Replacements in a nanobody designed against a Nitrospira phosphatase domain protein

Target, a tyrosine-specific protein phosphatase domain-containing protein from Nitrospira: MYQITERLFVGNIYETASPPAQIGALLLVAEEYDVELPAWLPTGKIPLKEFARVEARQLADAVAWIERHITDNRVMVCCRAGMSRSVSVVMAYLCCAEGWDYDSVLRLVKTRRPGAMPLPQLEETIQCLKRLRRNGGLLPAG

Starting binder, a 114-residue nanobody (VHH): QVQLQESGGGLVQAGGSLRLSCAASGSISSFDSMGWYRQAPGKQREFVAISIGDVPAYAGSVKGRFTISRDNAKNTVYLQMNSLEPEDTAVYYCNVRRDLTQYWGQGTQVTVSA

Modelled complex:
């Protein structure tokens, strides 16, 4: 498990089944696992493909899930290795919900999770998501 | 209980500089993060800059113009603001976070005239 911010963590599939005690909410973002999530805390699943561009809707759903739980909990986002899908979701949250610029977020994530490898075209998908959030989920007129 | 006091605000012409200070009543090395937010009249409070440990992050609108730093011996966090624009006019708030708790200062007014 790697701490990105005071309340936001990335983890692997083994930590999904047995999260560290300080974690109060858990999001699994790997499509290849059909595992029972811990019953004693809030959990969610958003199935992302490994090594592929993430769909803006899936990313929006993951960000919204984190927003709902992070006010009161330390949140861990998990994929197979905690390197790509979980990192990408965390980066999207920090850019879209916290308002941090992409390059600052990328530097933070690479510092806190050595070996981080964001999914393809993540910055483009995040910019699309920022526009949707600014317009209340609606595309600009004209 | 942590108390924060901002200072260094004022009136400045566009293109000018200001340095904001935030003095903390406890050791700033004990906080998970320290940051600055701002609120213009009629707008929501927005993120400006944060230091997570020694790693800074900025809002896109201030990147390259603002620098967050700290002096642990003085229990003070700073925001150096350069190339100020009228759109930077706001009340600036210091924020620190430890565990699941966050603390806010009272704010300091920054006004940038054209």
């Amino acid at each position: 498990m790697y701490q990105i911010t005071e309340r936001l963590f990335v983890g692997n599939i083994y930590e999904t089944a047995s999260p560290p005690a300080q974690i109060g909410a858990l999001l699994l973002v790997a499509e290849e696992y059909d595992v029972e999530l811990p019953a004693w805390l809030p959990t969610g699943k958003i199935p992302l493909k490994e090594f592929a561009r993430v769909e803006a809707r899936q990313l929006a759903d993951a960000v919204a899930w984190i927003e709902r739980h992070i006010t009161d909990n330390r949140v861990m986002v998990c994929c197979r290795a905690g390197m790509s899908r979980s990192v990408s979701v965390v980066m999207a949250y920090l850019c879209c919900a916290e308002g941090w610029d992409y390059d600052s977020v990328l530097r933070l994530v690479k510092t806190r999770r050595p070996g981080a490898m964001p999914l393809p075209q993540l910055e483009e998908t995040i910019q699309c998501l920022k526009r949707l959030r600014r317009n209340g989920g609606l595309l600009p007129a004209g | 209980q942590v108390q924060l006091q901002e200072s260094g605000g004022g009136l400045v012409q566009a293109g000018g500089s200001l340095r904001l200070s935030c003095a903390a009543s406890g050791s700033i090395s004990s906080f998970d993060s320290m940051g600055w937010y701002r609120q213009a009249p009629g707008k929501q409070r927005e993120f400006v800059a944060i230091s997570i440990g020694d790693v800074p992050a900025y809002a896109g609108s201030v990147k390259g113009r603002f620098t967050i730093s700290r002096d642990n011996a003085k229990n003070t966090v700073y925001l150096q603001m350069n190339s100020l624009e009228p759109e930077d006019t706001a009340v600036y708030y210091c924020n620190v976070r430890r565990d699941l708790t966050q603390y806010w200062g009272q704010g300091t007014q920054v006004t940038v005239s054209a």

The site took in a target strand (Gln3 to Thr5), loop residues (Glu6, Arg7, Thr71 to Arg74, Gly99 to Asp101) and helical residues (Glu98, Asp103, Ser104, Leu108, Thr111, Arg112). The binder's Phe47, Ile50, Ile52 and Ala57 started out gathered around target Trp100, while its Lys63 formed salt bridges with target Asp101 and Asp103. Numbering is sequential along each chain, with no antibody scheme. All structures and binding changes here were computed, and none was measured.

The first mutant was Tyr58Pro/Arg97Pro. In CDR2, Tyr58 had made a backbone-to-backbone hydrogen bond with target Asp101, and in CDR3, Arg97 had formed a salt bridge with target Glu6. The prediction was that the pair greatly weakened binding. No reliable bound arrangement emerged. Proline lacks an amide hydrogen and restricts the backbone, so either replacement could have been disruptive.

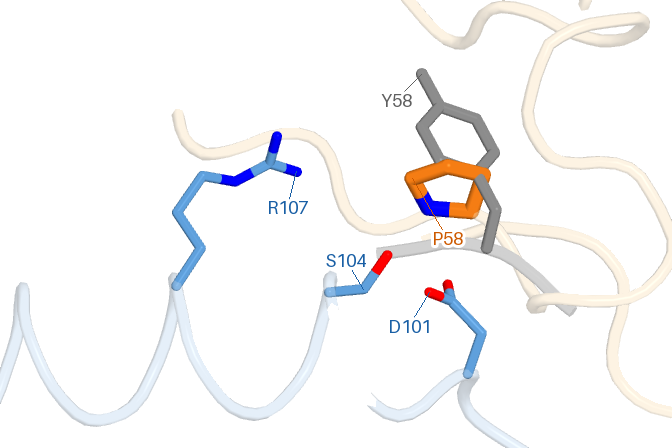
Tyr58Pro laid onto the earlier design's pose near target Asp101, Ser104 and Arg107, with the old side chain gray, the new one orange and target residues blue. Only one of the repeated predictions is pictured each time, with dashes for its possible hydrogen bonds; the text follows the consensus of the predictions, so the two can differ.

Leu100Ser changed a CDR3 residue that had rested against target Arg7 and hydrogen-bonded to it through the backbone. The binder with Leu100Ser was predicted to underperform the starting design. Serine kept the backbone bond and added hydrogen bonds to target Glu6 and Arg74, but the packing was gone, and binder Arg97 now lay near the like charge of target Arg7. Exposed polar bonds, which compete with water, probably did not repay the lost nonpolar contact.

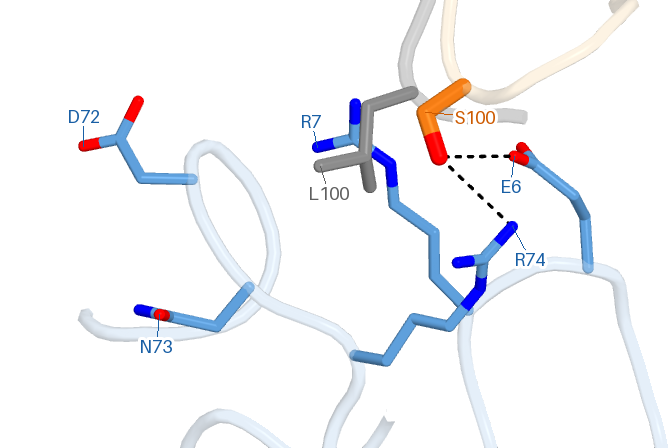
Leu100Ser with target Glu6, Arg7, Asp72, Asn73 and Arg74.

Tyr58Asp put an acid in place of the tyrosine whose backbone paired with target Asp101. When it was introduced into the starting design, predicted binding declined. The backbone bond survived and a hydrogen bond to target Ser104 appeared, but binder Ile52 lost contact with target Thr5. The new carboxylate sat close to that of target Asp101, making repulsion a likely cause.

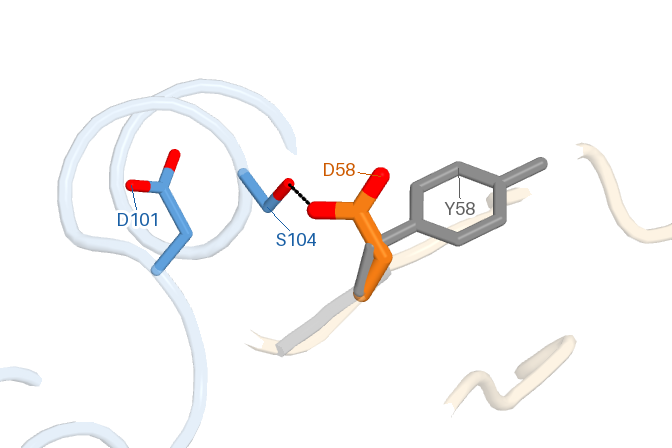
Tyr58Asp with target Asp101 and Ser104.

Ile52His/Pro56Thr altered CDR2. Ile52 had lain against target Thr5, Trp100 and Leu108, with a backbone hydrogen bond to target Arg112, while Pro56 had no consistent contact. Adding the pair was expected to make binding much weaker. The complex could not be modelled with confidence. A polar ring may have suited the largely nonpolar patch poorly, or the loop may have needed proline's stiffness.

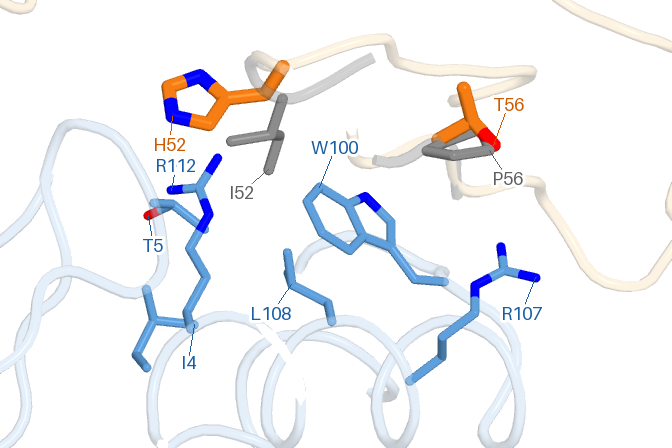
Ile52His/Pro56Thr laid onto the earlier design's pose, with target Ile4, Thr5, Trp100, Arg107, Leu108 and Arg112.

Ser33Lys lengthened a CDR1 residue that had only grazed target Glu6. With Ser33Lys, the predicted affinity for the target fell sharply. Although lysine might in principle have paired with the glutamate, no dependable pose was found. I inferred that the position had little room for a long, charged side chain.

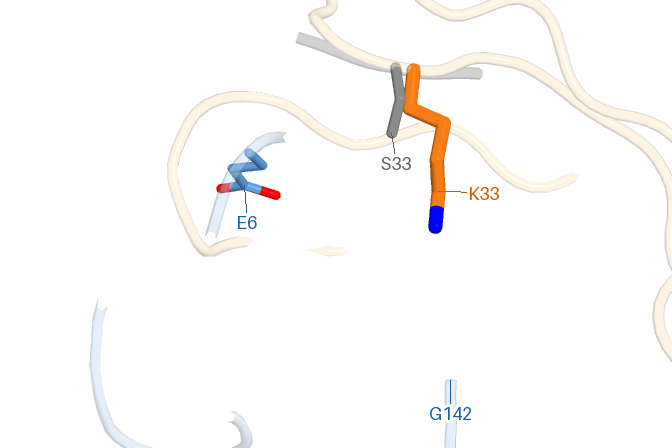
Ser33Lys with target Glu6 and Gly142.

Asp99Trp replaced the CDR3 residue that had formed a salt bridge with target Arg74. My guess from the modelling was that it weakened binding. Tryptophan lay against that arginine and made backbone hydrogen bonds to target Glu6 and Arg7. Binder Phe31 and Leu100 reached target Gln3 and Asp72, respectively, while binder Asp32 left target Glu6. The charge pair was apparently worth more than the added contacts.

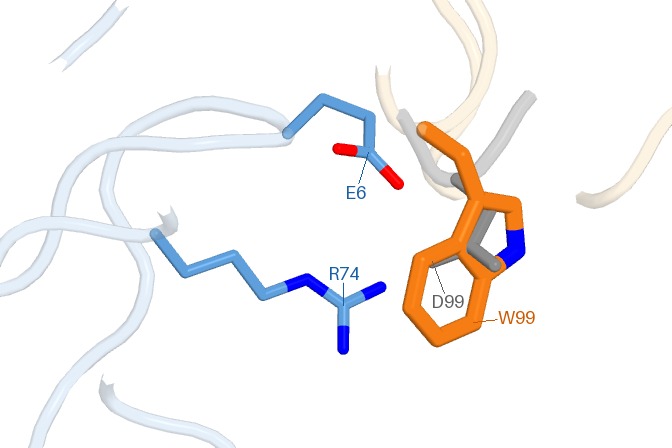
Asp99Trp with target Glu6 and Arg74.

Ser33Ala/Tyr58His changed the serine at the fringe of target Glu6 and the tyrosine paired with target Asp101. This binder was predicted to underperform the best design so far, still the starting one. Ala33 made no lasting contact, while His58 kept the pairing and added backbone hydrogen bonding to target Asp101. In CDR1, Ser30 bonded to target Arg112, Phe31 met target Gln3 and Arg112, and Asp32 left target Glu6. These contacts did not explain the decline, and neither replacement could be singled out.

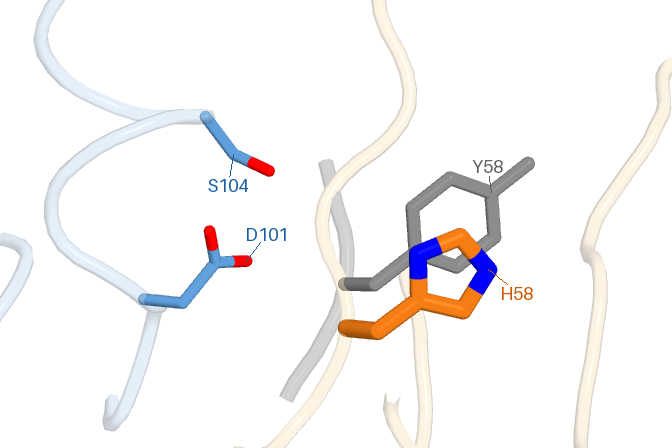
Tyr58His with target Asp101 and Ser104.

Ile52Asp placed a charge where isoleucine had touched target Thr5, Trp100 and Leu108. When it was introduced, predicted binding declined steeply. The mutant had no convincing placement on the target. Shielding a carboxylate from water against tryptophan and leucine is costly, and nearby target Arg112 apparently could not compensate.

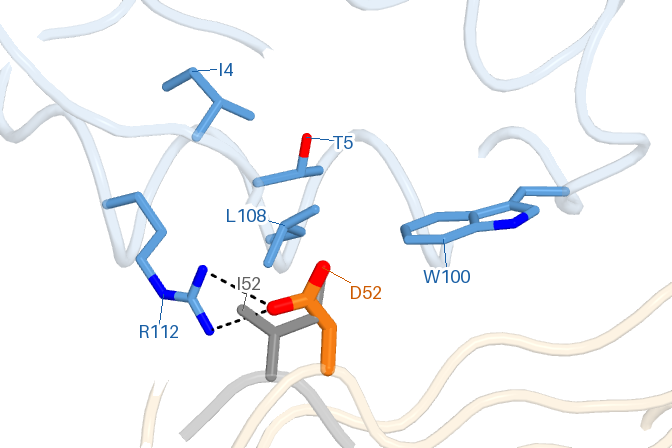
Ile52Asp with target Ile4, Thr5, Trp100, Leu108 and Arg112.

Ser33Asp/Tyr58Arg put charges at the serine near target Glu6 and the tyrosine bonded to target Asp101. Adding them was expected to make binding far weaker. Again the bound arrangement was uncertain. Asp33 may have crowded its position, as suspected for lysine, or repelled target Glu6, but the effect of Arg58 could not be separated out.

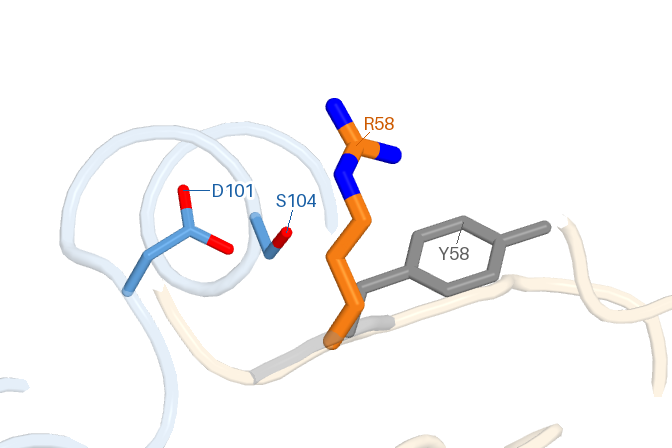
Tyr58Arg with target Asp101 and Ser104.

Tyr58Phe/Thr101Gly removed the hydroxyl from the tyrosine paired with target Asp101 and the side chain from a CDR3 threonine that had brushed target Arg7. With the pair, the predicted affinity rose. Phe58 kept the pairing and added backbone hydrogen bonding to target Asp101, while Gly101 stayed marginal. Binder Asp99 gained a backbone bond to target Arg7, and binder Phe31 met target Gln3 and Arg112 as binder Asp32 left target Glu6. Glycine may have let CDR3 settle, but neither replacement was tested alone, and similar CDR1 contacts had accompanied a decline with Ser33Ala/Tyr58His. Both replacements were carried forward.

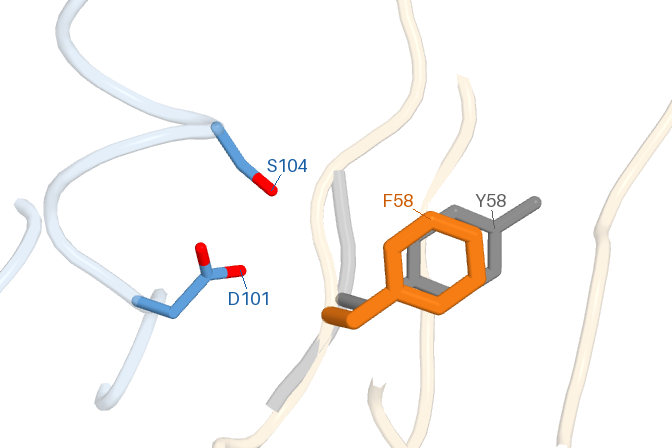
Tyr58Phe with target Asp101 and Ser104.

Pro56His/Arg97His came next. In the best design so far, Pro56 lightly touched target Ser104, and Arg97 lay against target Glu6 while forming a salt bridge with target Glu98. The modelling suggested that the pair greatly weakened binding. His56 made a backbone bond to target Ser104, but His97 held no steady contact. Binder Asp99 lost its bonds to target Arg7 and Arg74, and binder Leu100 left target Asn73 while gaining a backbone bond to target Glu6. Shorter, mostly neutral histidine may have failed to anchor CDR3, though His56 could have contributed.

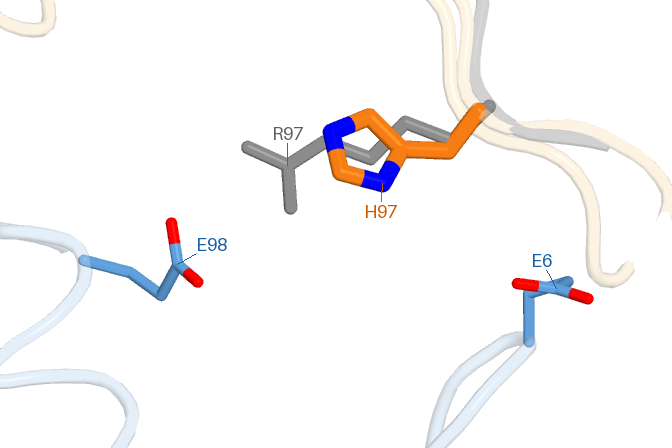
Arg97His with target Glu6 and Glu98.

Val55Leu enlarged a CDR2 residue that had sat against target Leu108 and Thr111. The binder with Val55Leu was predicted to outbind the best design so far. Leucine kept both partners, and backbone hydrogen bonds appeared from binder Phe31 to target Glu6 and from binder Pro56 to target Ser104, although binder Ile52 left target Leu108. The longer nonpolar side chain probably fitted the helix face better and let neighboring residues settle. It was kept.

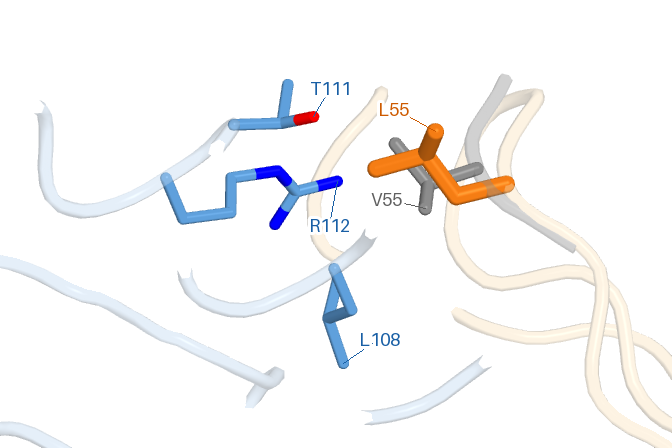
Val55Leu with target Leu108, Thr111 and Arg112.

Gly101Ala added a methyl group to the binder at the edge of target Arg7. When it was introduced into the best design so far, predicted binding declined. Alanine remained peripheral, yet binder Ser30 lost its bond to target Arg112, and binder Phe31 lost target Gln3 and its backbone pairing with target Glu6. Binder Asp32 and Ile52 regained target Glu6 and Leu108, respectively. The CDR1 losses may have mattered, but nothing local explained them.

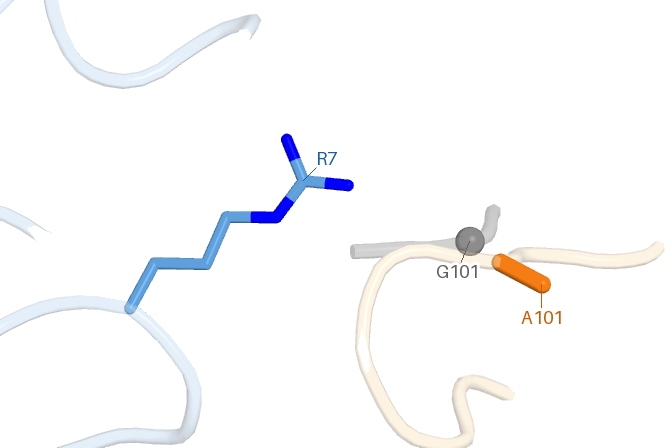
Gly101Ala with target Arg7.

Ile52Leu/Phe58Tyr changed the isoleucine that touched target Trp100 and bonded to target Arg112, and restored tyrosine opposite target Asp101. Adding the pair was expected to make binding weaker. Tyr58 kept the same backbone bonds. Leu52 kept its bond too, but lay against target Thr5, Leu108 and Arg112 instead of Trp100, and binder Pro56 lost its bond to target Ser104. Leaving the tryptophan was a plausible cost, although the restored hydroxyl could not be excluded.

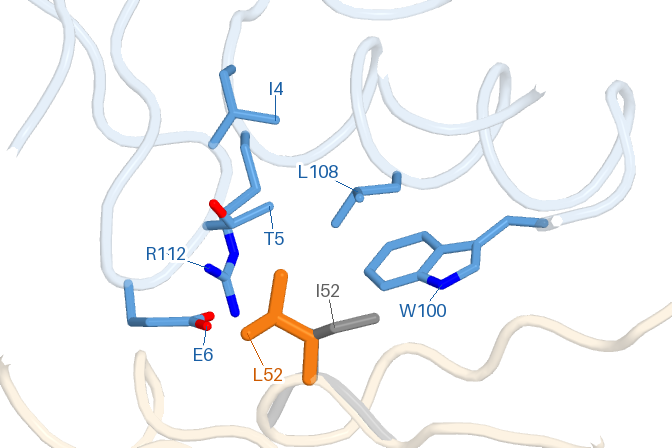
Ile52Leu with target Ile4, Thr5, Glu6, Trp100, Leu108 and Arg112.

Ser33Gly removed the side chain that had skimmed target Glu6. With Ser33Gly, the predicted affinity rose. Glycine made no regular contact itself, but binder Ile52 regained target Leu108. The benefit seemed indirect, perhaps from extra room or backbone freedom, consistent with the poorer predictions for mutants carrying lysine, aspartate or alanine here. It joined the best design so far.

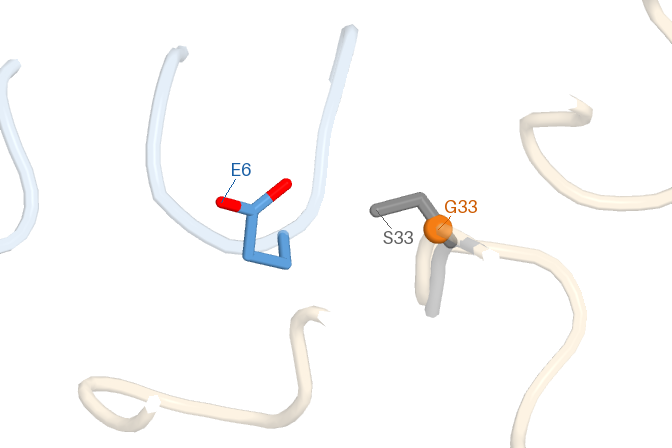
Ser33Gly with target Glu6.

Gly101Leu put a bulky side chain on the binder residue bordering target Arg7. My guess from the modelling was that it left binding about unchanged. Leucine made only glancing contact with the arginine, and nothing shifted elsewhere. Its tolerance argued against crowding as the reason for the alanine result. Glycine was retained.

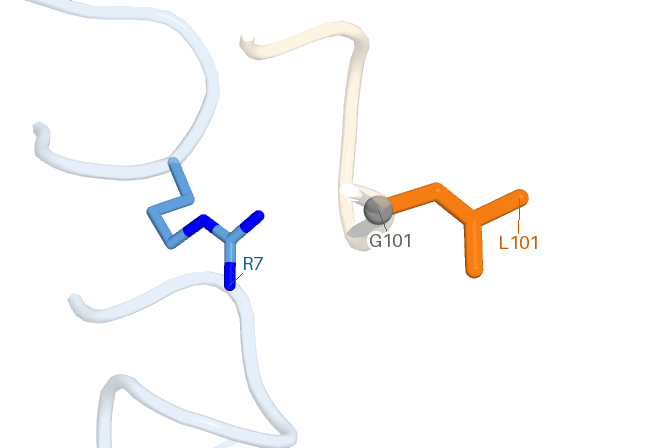
Gly101Leu with target Arg7.

Gly53Asp added an acid at a CDR2 position that had only just reached target Arg112. This binder was predicted to fall far short of the best design so far. Aspartate did form a salt bridge with the arginine, but binder Ser30 lost its own bond to it, binder Phe31 lost its pairing with target Glu6, and binder Ile52 exchanged target Leu108 for Thr5. A side chain here probably disturbed the fit of CDR1 and CDR2 more than a charge pair could repay.

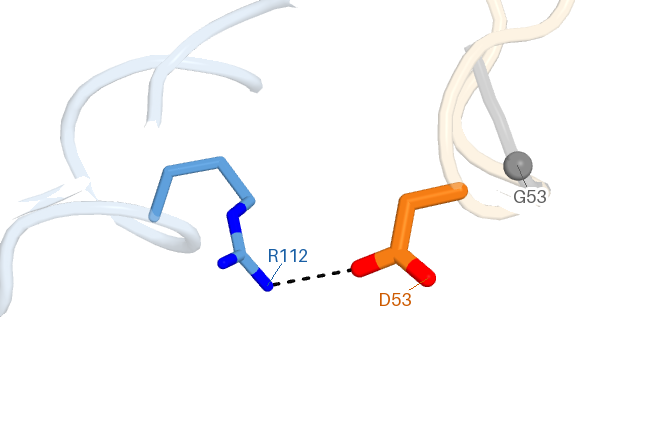
Gly53Asp with target Arg112.

Gly53Val/Phe58Thr changed the same glycine beside target Arg112 and the phenylalanine bonded to target Asp101. When they were introduced, predicted binding declined sharply. Thr58 kept the backbone bonds and added a hydrogen bond to target Asp101, while Val53 only brushed target Leu108 and Arg112. Binder Ser30 and Phe31 lost the same bonds as with Gly53Asp, and binder Ile52 gained target Thr5 but lost its bond to target Arg112. The repeated losses pointed to position 53, though removing the aromatic ring may also have cost something.

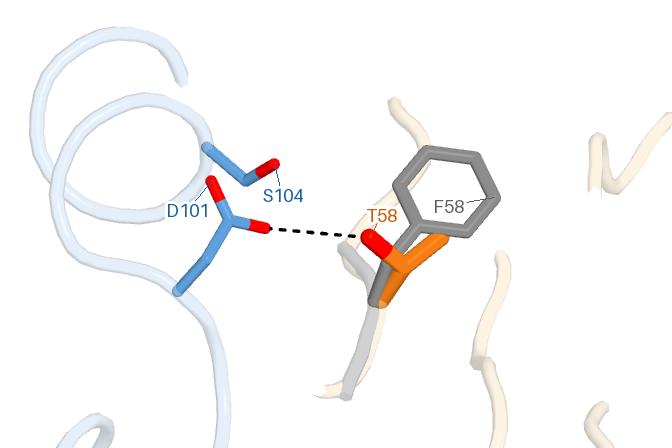
Phe58Thr with target Asp101 and Ser104.

The best design overall was Ser33Gly/Val55Leu/Tyr58Phe/Thr101Gly, which had a confidently modelled interface and was predicted to bind far better than the start.

Final sequence: QVQLQESGGGLVQAGGSLRLSCAASGSISSFDGMGWYRQAPGKQREFVAISIGDLPAFAGSVKGRFTISRDNAKNTVYLQMNSLEPEDTAVYYCNVRRDLGQYWGQGTQVTVSA

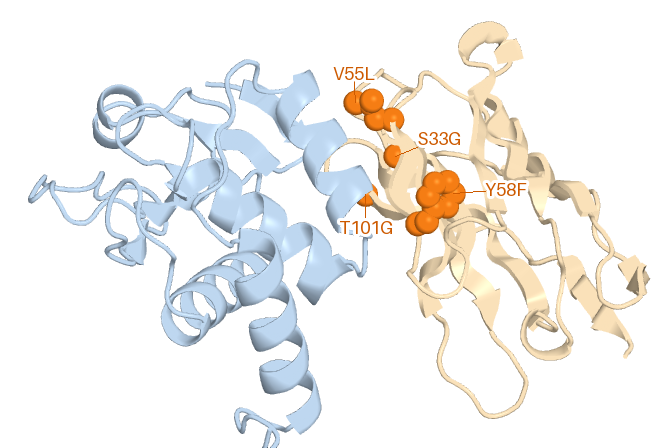
The whole final complex, with the target pale blue, the binder pale orange and side chains that differ from the start as orange spheres.

The predictions favored a nonpolar center, with binder Phe47, Ile50, Ile52 and Ala57 around target Trp100, and leucine over valine at binder position 55, against target Leu108, Thr111 and Arg112. Backbone hydrogen bonds surrounded it, from binder Ser30 and Ile52 to target Arg112, Phe31 to target Glu6, Pro56 to target Ser104 and Phe58 to target Asp101. At the edges, binder Lys63 paired with target Asp101 and Asp103, Arg97 with target Glu98, and Asp99 with target Arg74, while nonpolar Leu100 lay against target Arg7, Asp72 and Asn73. Of these, Ser30, Phe31, Phe47, Ile50, Ala57 and Lys63 were never varied, and the support for Pro56, Phe58 and Arg97 came from paired replacements.

The predictions also favored glycine at binder positions 33 and 53, while position 101 accepted glycine or leucine better than alanine. They argued against charge at positions 33, 52 and 53, an acid at 58 beside target Asp101, and giving up the acid at 99 or the nonpolar side chain at 100. A new hydrogen bond or salt bridge was generally a poor trade when it came at the expense of existing packing or backbone bonds.